Side-chain edits in a nanobody against a surfactin synthase carrier domain

The target is the carrier domain of surfactin synthase subunit 1 from Bacillus subtilis: APRNGTEQKVADIWAQVLQAEQVGAYDHFFDIGGHSLAGMKMLALVHQELGVELSLKDLFQSPTVEGLAQVIASAE

The starting binder is a nanobody of 120 residues: QVQLQESGGGSVQAGGSLRLSCVASGSFRSILLYDWYRQAPGKQRELVAGITDRGRIKYGDFVKGRFTISRDNAKNTVYLQMDSLKPEDTAVYYCAATALDYDGDIRLYWGHGTQVTVSS

The predicted pose of the binder on its target:
Amino acid sequence: APRNGTEQKVADIWAQVLQAEQVGAYDHFFDIGGHSLAGMKMLALVHQELGVELSLKDLFQSPTVEGLAQVIASAE
Amino acid sequence: QVQLQESGGGSVQAGGSLRLSCVASGSFRSILLYDWYRQAPGKQRELVAGITDRGRIKYGDFVKGRFTISRDNAKNTVYLQMDSLKPEDTAVYYCAATALDYDGDIRLYWGHGTQVTVSS
């Protein structure tokens, strides 16, 4: 389960993009149905909703909800 | 920069098989993810299959065991074996690759597409 507000927001975005009912803090984007276009959509939604511009590199280097949330928090 | 070239498309009768190939060329460090997408006229582009450099595989729901994705890293090639083809599979099939470039960035690249036509 997501452990803080940023992790919850990331998990919610992933659930929307991947059409998943629940996304946990340690779920890996590409293990739970991620693919190239879903990744691009996710990055766009993070930018739109959280104001942080992430790249595909960020996703591939930190592919869990927890990991990406840390990248987002560091950018804020 | 990565160039992607699809091949293996064509016309086949329902129930038949085709094998698509996509060769990655140009300058890149590695391909982290290959995907196949398809787009029929008037429809949105949809995922057919994806395979990561770690061997994780995802199929679109409509595939239902009929297609198999694989990759040969020595040849920088991704394949899509399509069996039990249906007229509904008629579409342009696109190869996509997410590559780690030599500048350290990760970028998404697209092929030009190959037509698959399945007649009843």

The site on the target comprises the helical residues Phe30, Asp31, Ser36, Leu37, Met40, Leu56, Lys57 and Phe60, together with the loop residues His28, Gly33, Gly34 and His35. Numbering runs sequentially along each chain and follows no antibody scheme. All structures and binding outcomes here come from computation, not experiment. Each mutant is compared with the parent sequence, meaning the best design up to that point.

The first mutant changes binder Lys58 to Tyr in CDR2, where the lysine rests against target Gly33. It is predicted to bind worse. The tyrosine leans on target His35 instead, suggesting that a rigid ring follows this glycine loop less well than a slender chain.

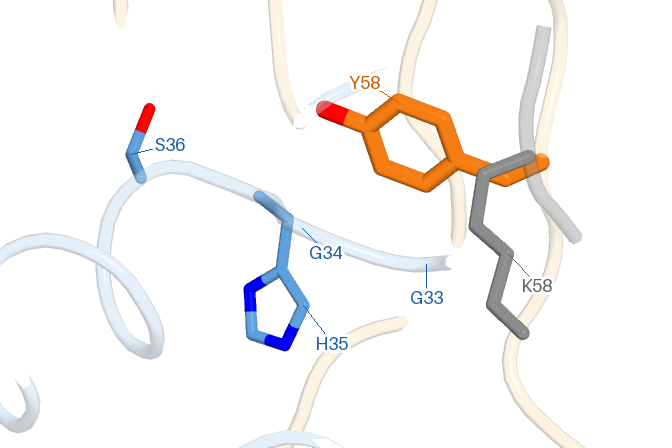
Lys58 to Tyr near target Gly33, Gly34 and His35, with the old side chain gray, the new one orange and target residues blue. Throughout, dashed lines are the polar contacts of just the one model drawn; some don't hold up in repeat predictions, and the text doesn't count them.

Changing binder Lys58 to Arg keeps a positive charge beside target Gly33. This mutant comes out behind in the prediction. Arginine retains the contact and adds a hydrogen bond to the Gly33 backbone, so the contacts do not explain the loss. Lysine stays.

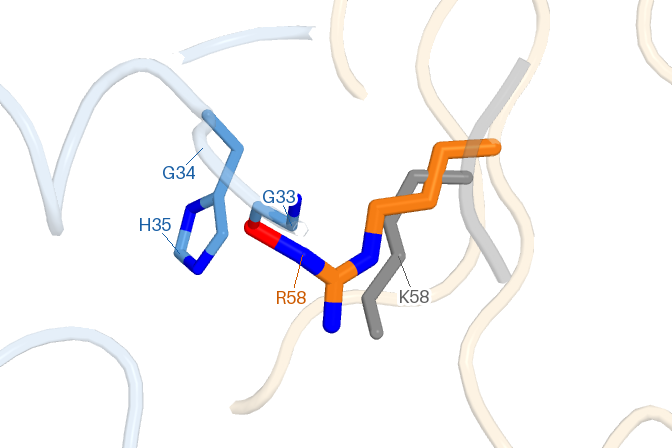
Lys58 to Arg beside target Gly33, Gly34 and His35.

In CDR3, binder Thr98 hydrogen-bonds to target Ser36 and touches Phe60. With Thr98 to Ile, the design is predicted to bind far better, and it becomes the parent sequence. Isoleucine gives up the hydrogen bond but lies against target Ser36, Leu56 and Phe60. Elsewhere, binder Leu108 reaches target Met40, and binder Arg56 bonds to the backbone of target Asp31. Filling a largely hydrophobic hollow is probably worth more than the hydroxyl was.

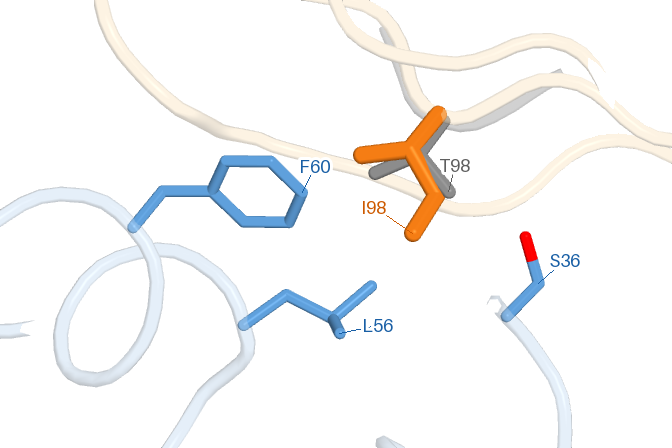
Thr98 to Ile among target Ser36, Leu56 and Phe60.

Binder Arg107, also in CDR3, only grazes target Leu56. Editing Arg107 to Tyr leaves the prediction about level, and the edit is not kept. The ring is just as peripheral, and a new salt bridge between binder Asp105 and target Lys57 brings no evident benefit.

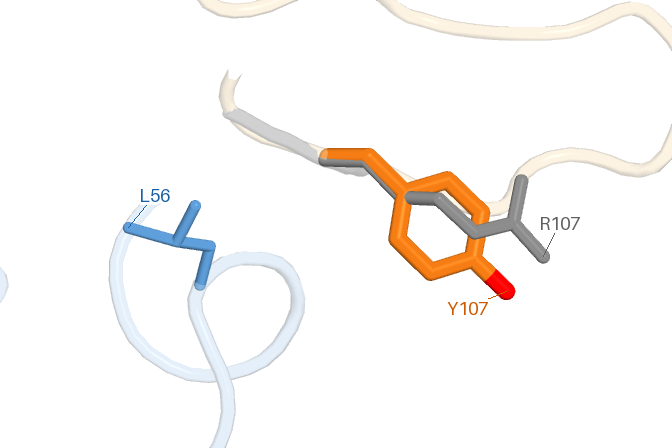
Arg107 to Tyr near target Leu56.

In CDR1, binder Asp35 hydrogen-bonds to both the backbone and the side chain of target Ser36. Lengthening Asp35 to Glu gives a mutant predicted to bind worse. Glutamate keeps these bonds and presses against the serine, but binder Leu33 loses target His35 and binder Ile98 loses target Leu56. The extra methylene may push the surrounding surfaces apart.

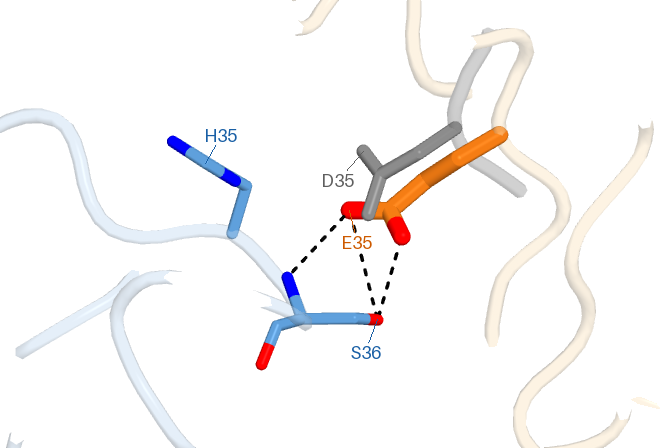
Asp35 to Glu beside target His35 and Ser36.

The edit Arg107 to Asp reverses the charge of the binder residue that skims target Leu56. Predicted binding is essentially unchanged, and arginine remains. Aspartate hardly reaches the leucine either, so charge seems to matter little here.

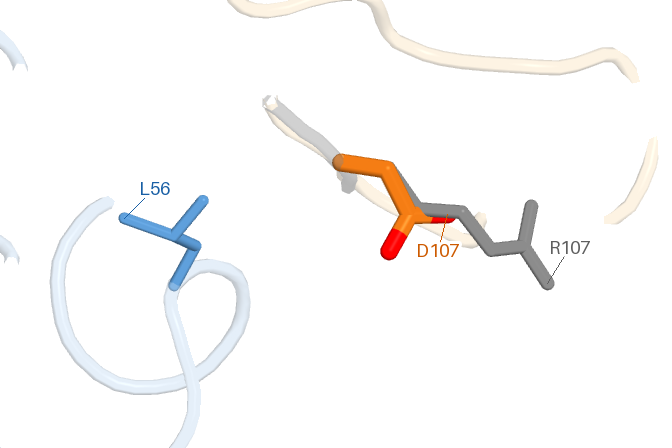
Arg107 to Asp near target Leu56.

Binder Leu32 in CDR1 lies against target Phe60. The mutant carrying Leu32 to Gln draws level in the prediction and is not carried forward. Glutamine still covers the ring, suggesting that this contact tolerates a polar tip. Around target Asp31, binder Arg54 gains a salt bridge while binder Arg56 loses its backbone hydrogen bond.

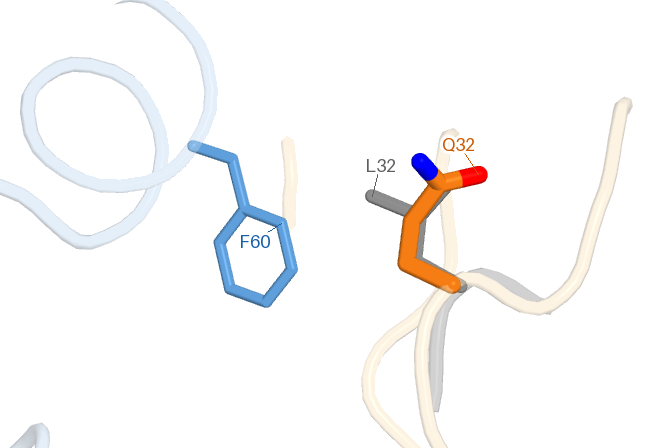
Leu32 to Gln against target Phe60.

Binder Arg107 to Phe places a hydrophobic ring where the arginine brushes target Leu56. The prediction barely moves, so the parent sequence stands. The phenylalanine makes only glancing contact, and binder Arg56 loses its bond to the backbone of target Asp31. Position 107 apparently lies too far outside the interface for its chemistry to count.

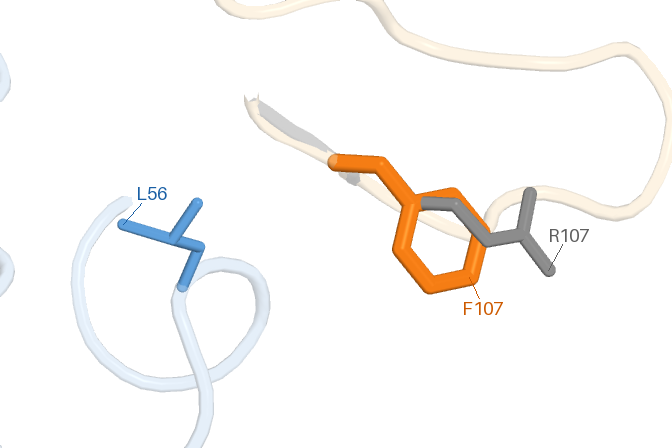
Arg107 to Phe near target Leu56.

Editing binder Asp35 to Asn removes the charge from the partner of target Ser36 while preserving its size. The mutant falls behind in the prediction. Asparagine makes the same bonds to the serine, though binder Arg56 lets go of the target Asp31 backbone. Ser36 sits at the start of a helix, where exposed backbone NH groups typically favor a negative charge, so a neutral amide may be a weaker partner.

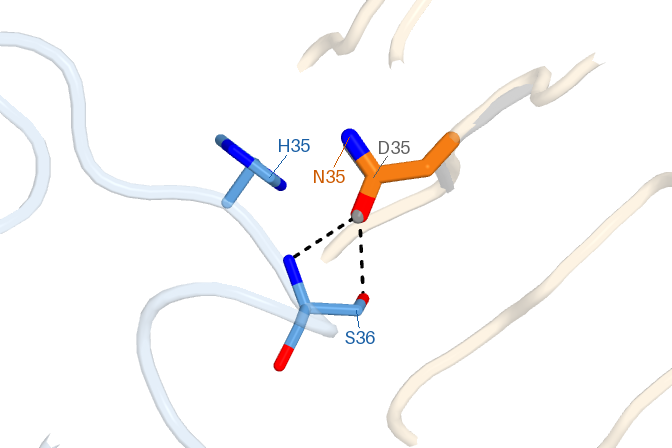
Asp35 to Asn beside target His35 and Ser36.

In CDR2, binder Arg56 meets target Asp31 through packing, a salt bridge and a backbone hydrogen bond. Arg56 to Lys comes out ahead in the prediction and enters the parent sequence. Lysine keeps only the packing, while binder Arg54 takes over the salt bridge and binder Asp35 settles against target His35. The smaller side chain may let its neighbors seat better, although the contacts leave the cause uncertain.

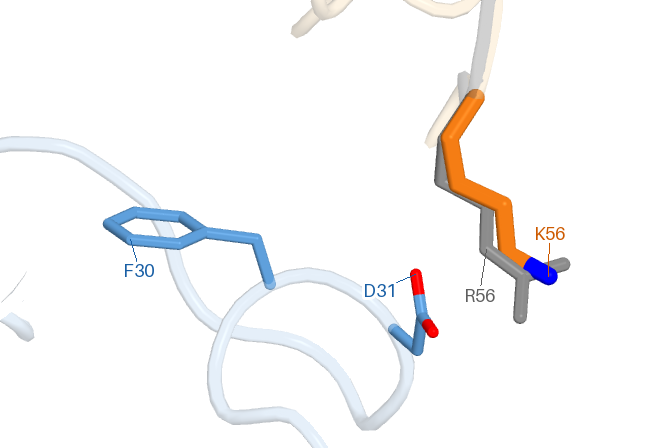
Arg56 to Lys near target Phe30 and Asp31.

The next mutant trims binder Ile98 to Ala, where isoleucine spans target Ser36, Leu56 and Phe60. It is predicted to bind worse. Alanine touches only Phe60, and although binder Leu33 gains contact with that ring, binder Tyr37 loses its packing against target Ser36. A methyl group probably leaves the hollow underfilled.

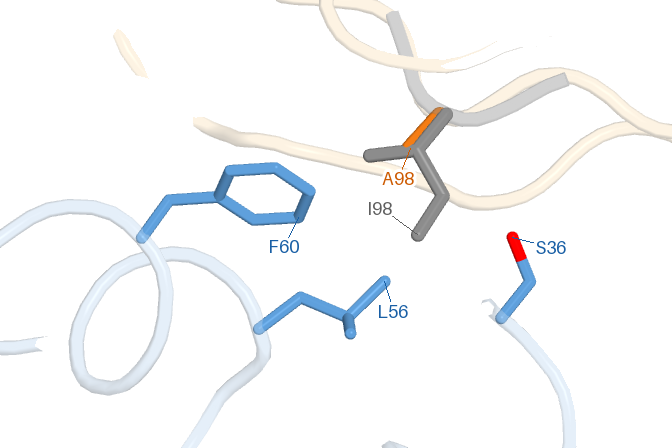
Ile98 to Ala among target Ser36, Leu56 and Phe60.

Binder Leu32 to Ile moves the branch point of the side chain resting on target Phe60. The prediction puts this mutant behind its parent. The Phe60 contact survives, but binder Leu33 loses target His35. Since glutamine is tolerated here, the likely difficulty is branching next to the backbone, which could disturb CDR1.

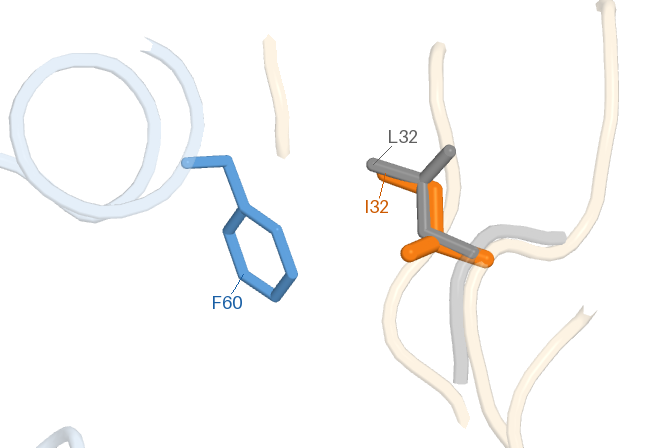
Leu32 to Ile against target Phe60.

In CDR3, binder Leu108 sits against target Ser36 and Met40. Editing Leu108 to Tyr is predicted to make binding far worse. The tyrosine touches the same residues, but binder Asp35 no longer packs against target His35, nor binder Tyr37 against target Ser36. The larger ring may act as a wedge beside the polar center of the interface.

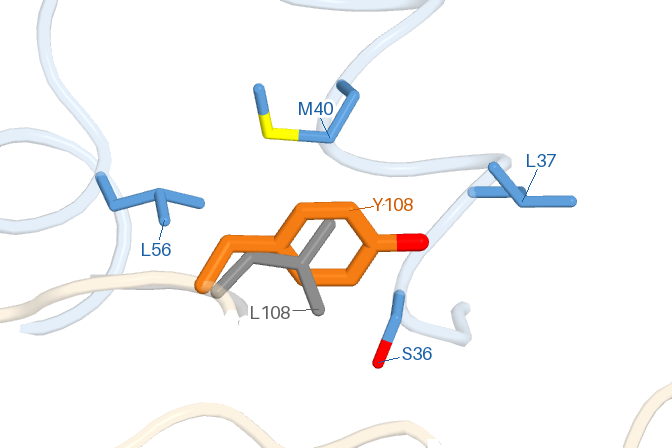
Leu108 to Tyr among target Ser36, Leu37, Met40 and Leu56.

Binder Asp35 now lies against target His35 as well as bonding to Ser36. Shortening Asp35 to Ser puts the design far behind in the prediction. The mutant yields no reliable bound structure, so its contacts cannot be read. Serine plausibly lacks both the reach and the charge to hold this part of the target.

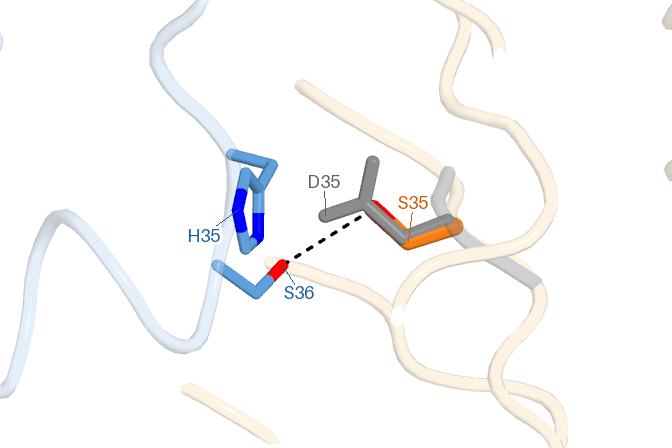
Asp35 to Ser, shown with target His35 and Ser36.

In CDR2, binder Arg54 forms the salt bridge with target Asp31. The mutant with Arg54 to Tyr is predicted to bind better and becomes the parent sequence. Tyrosine offers the aspartate a hydrogen bond instead. An exposed salt bridge often contributes little, and a less flexible partner may cost less to hold in place, though the contacts alone do not establish this.

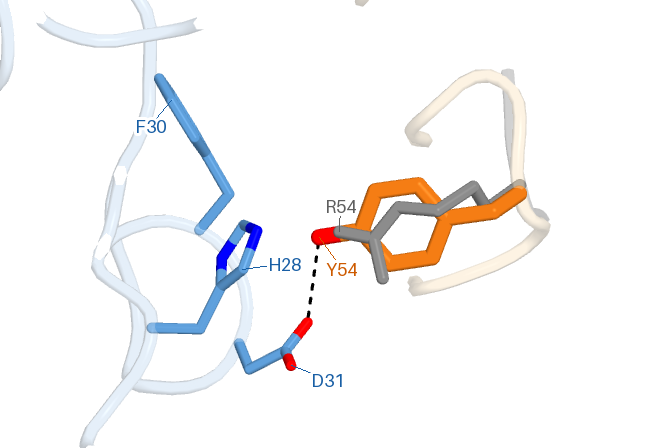
Arg54 to Tyr near target His28, Phe30 and Asp31.

Binder Asp35 to Asn recurs in this new background, where the aspartate still contacts target His35 and bonds to Ser36. Once more the mutant is predicted to bind worse. Asparagine preserves those contacts, while binder Leu108 loses target Ser36. The same result in both backgrounds suggests that the charge itself matters.

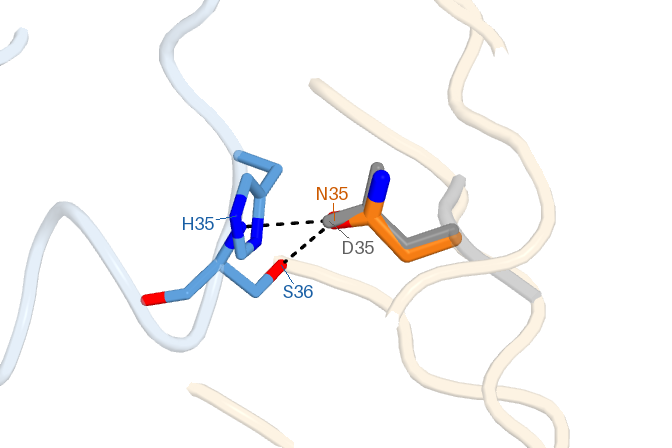
Asp35 to Asn in the Tyr54 background, beside target His35 and Ser36.

Binder Ile98 to Trp enlarges the side chain lodged among target Ser36, Leu56 and Phe60. This mutant comes out far behind in the prediction. Tryptophan keeps Ser36 and Leu56, hydrogen-bonds to the serine and extends to target Phe30 and Leu59, but loses Phe60. Binder Tyr54 gains a hydrogen bond to target His28, and binder Leu108 leaves target Ser36. Despite its wider reach, the indole is probably too bulky for a hollow that fits isoleucine.

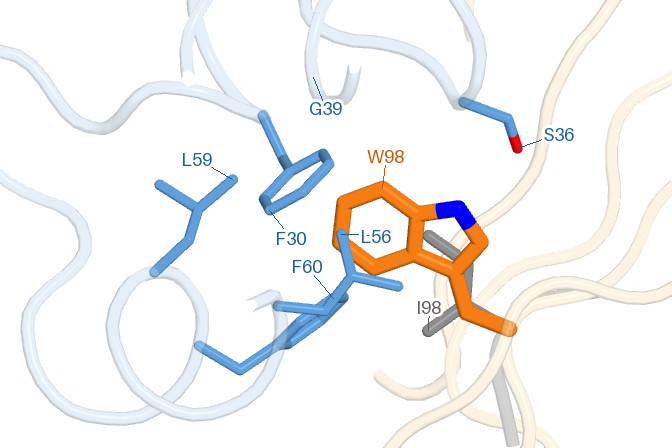
Ile98 to Trp among target Phe30, Ser36, Leu56, Leu59 and Phe60.

The best design overall carries Thr98 to Ile, Arg56 to Lys and Arg54 to Tyr. It is predicted to bind far better than the starting nanobody, with a confidently modelled interface.

Its sequence is: QVQLQESGGGSVQAGGSLRLSCVASGSFRSILLYDWYRQAPGKQRELVAGITDYGKIKYGDFVKGRFTISRDNAKNTVYLQMDSLKPEDTAVYYCAAIALDYDGDIRLYWGHGTQVTVSS

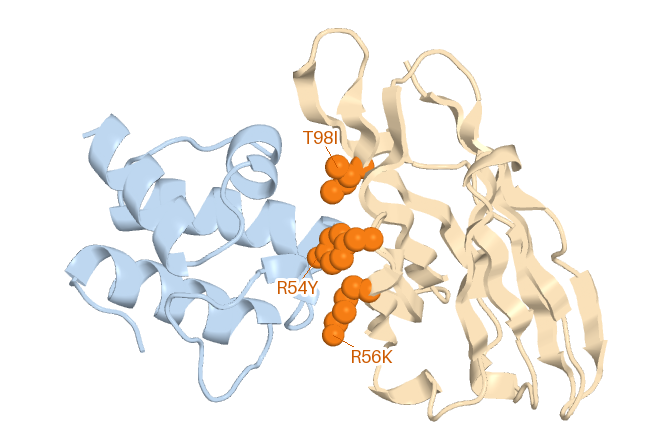
The final complex, with the target pale blue, the binder pale orange and side chains that differ from the start as orange spheres.

Against this target, the predictions favor a precise polar center surrounded by hydrophobic side chains of moderate size. Target His35, Ser36 and Leu37 form that center. It calls for aspartate at binder position 35, since longer, shorter and neutral substitutes all fare worse. Binder Tyr37 adds hydrogen bonds there, while binder Leu33 and Leu47 flank target His35 and binder Trp110 covers target Leu37, although none of these is tested by an edit.

Over target Leu56 and Phe60, the predictions favor isoleucine at binder position 98, alongside the unedited Ile106, and leucine at position 108 suits target Met40. Large aromatics at 98 or 108 carry heavy predicted penalties, and smaller residues at 98 also fall short. Binder position 32 accepts leucine or glutamine more readily than isoleucine, and position 107 is indifferent to the substitutes tried. Along target Asp31 and the glycine loop, the preferred binder residues are Tyr54, Lys56 and Lys58, each ahead of arginine. Throughout, an added hydrogen bond or salt bridge is a poorer guide to predicted binding than a side chain that fits without displacing its neighbors.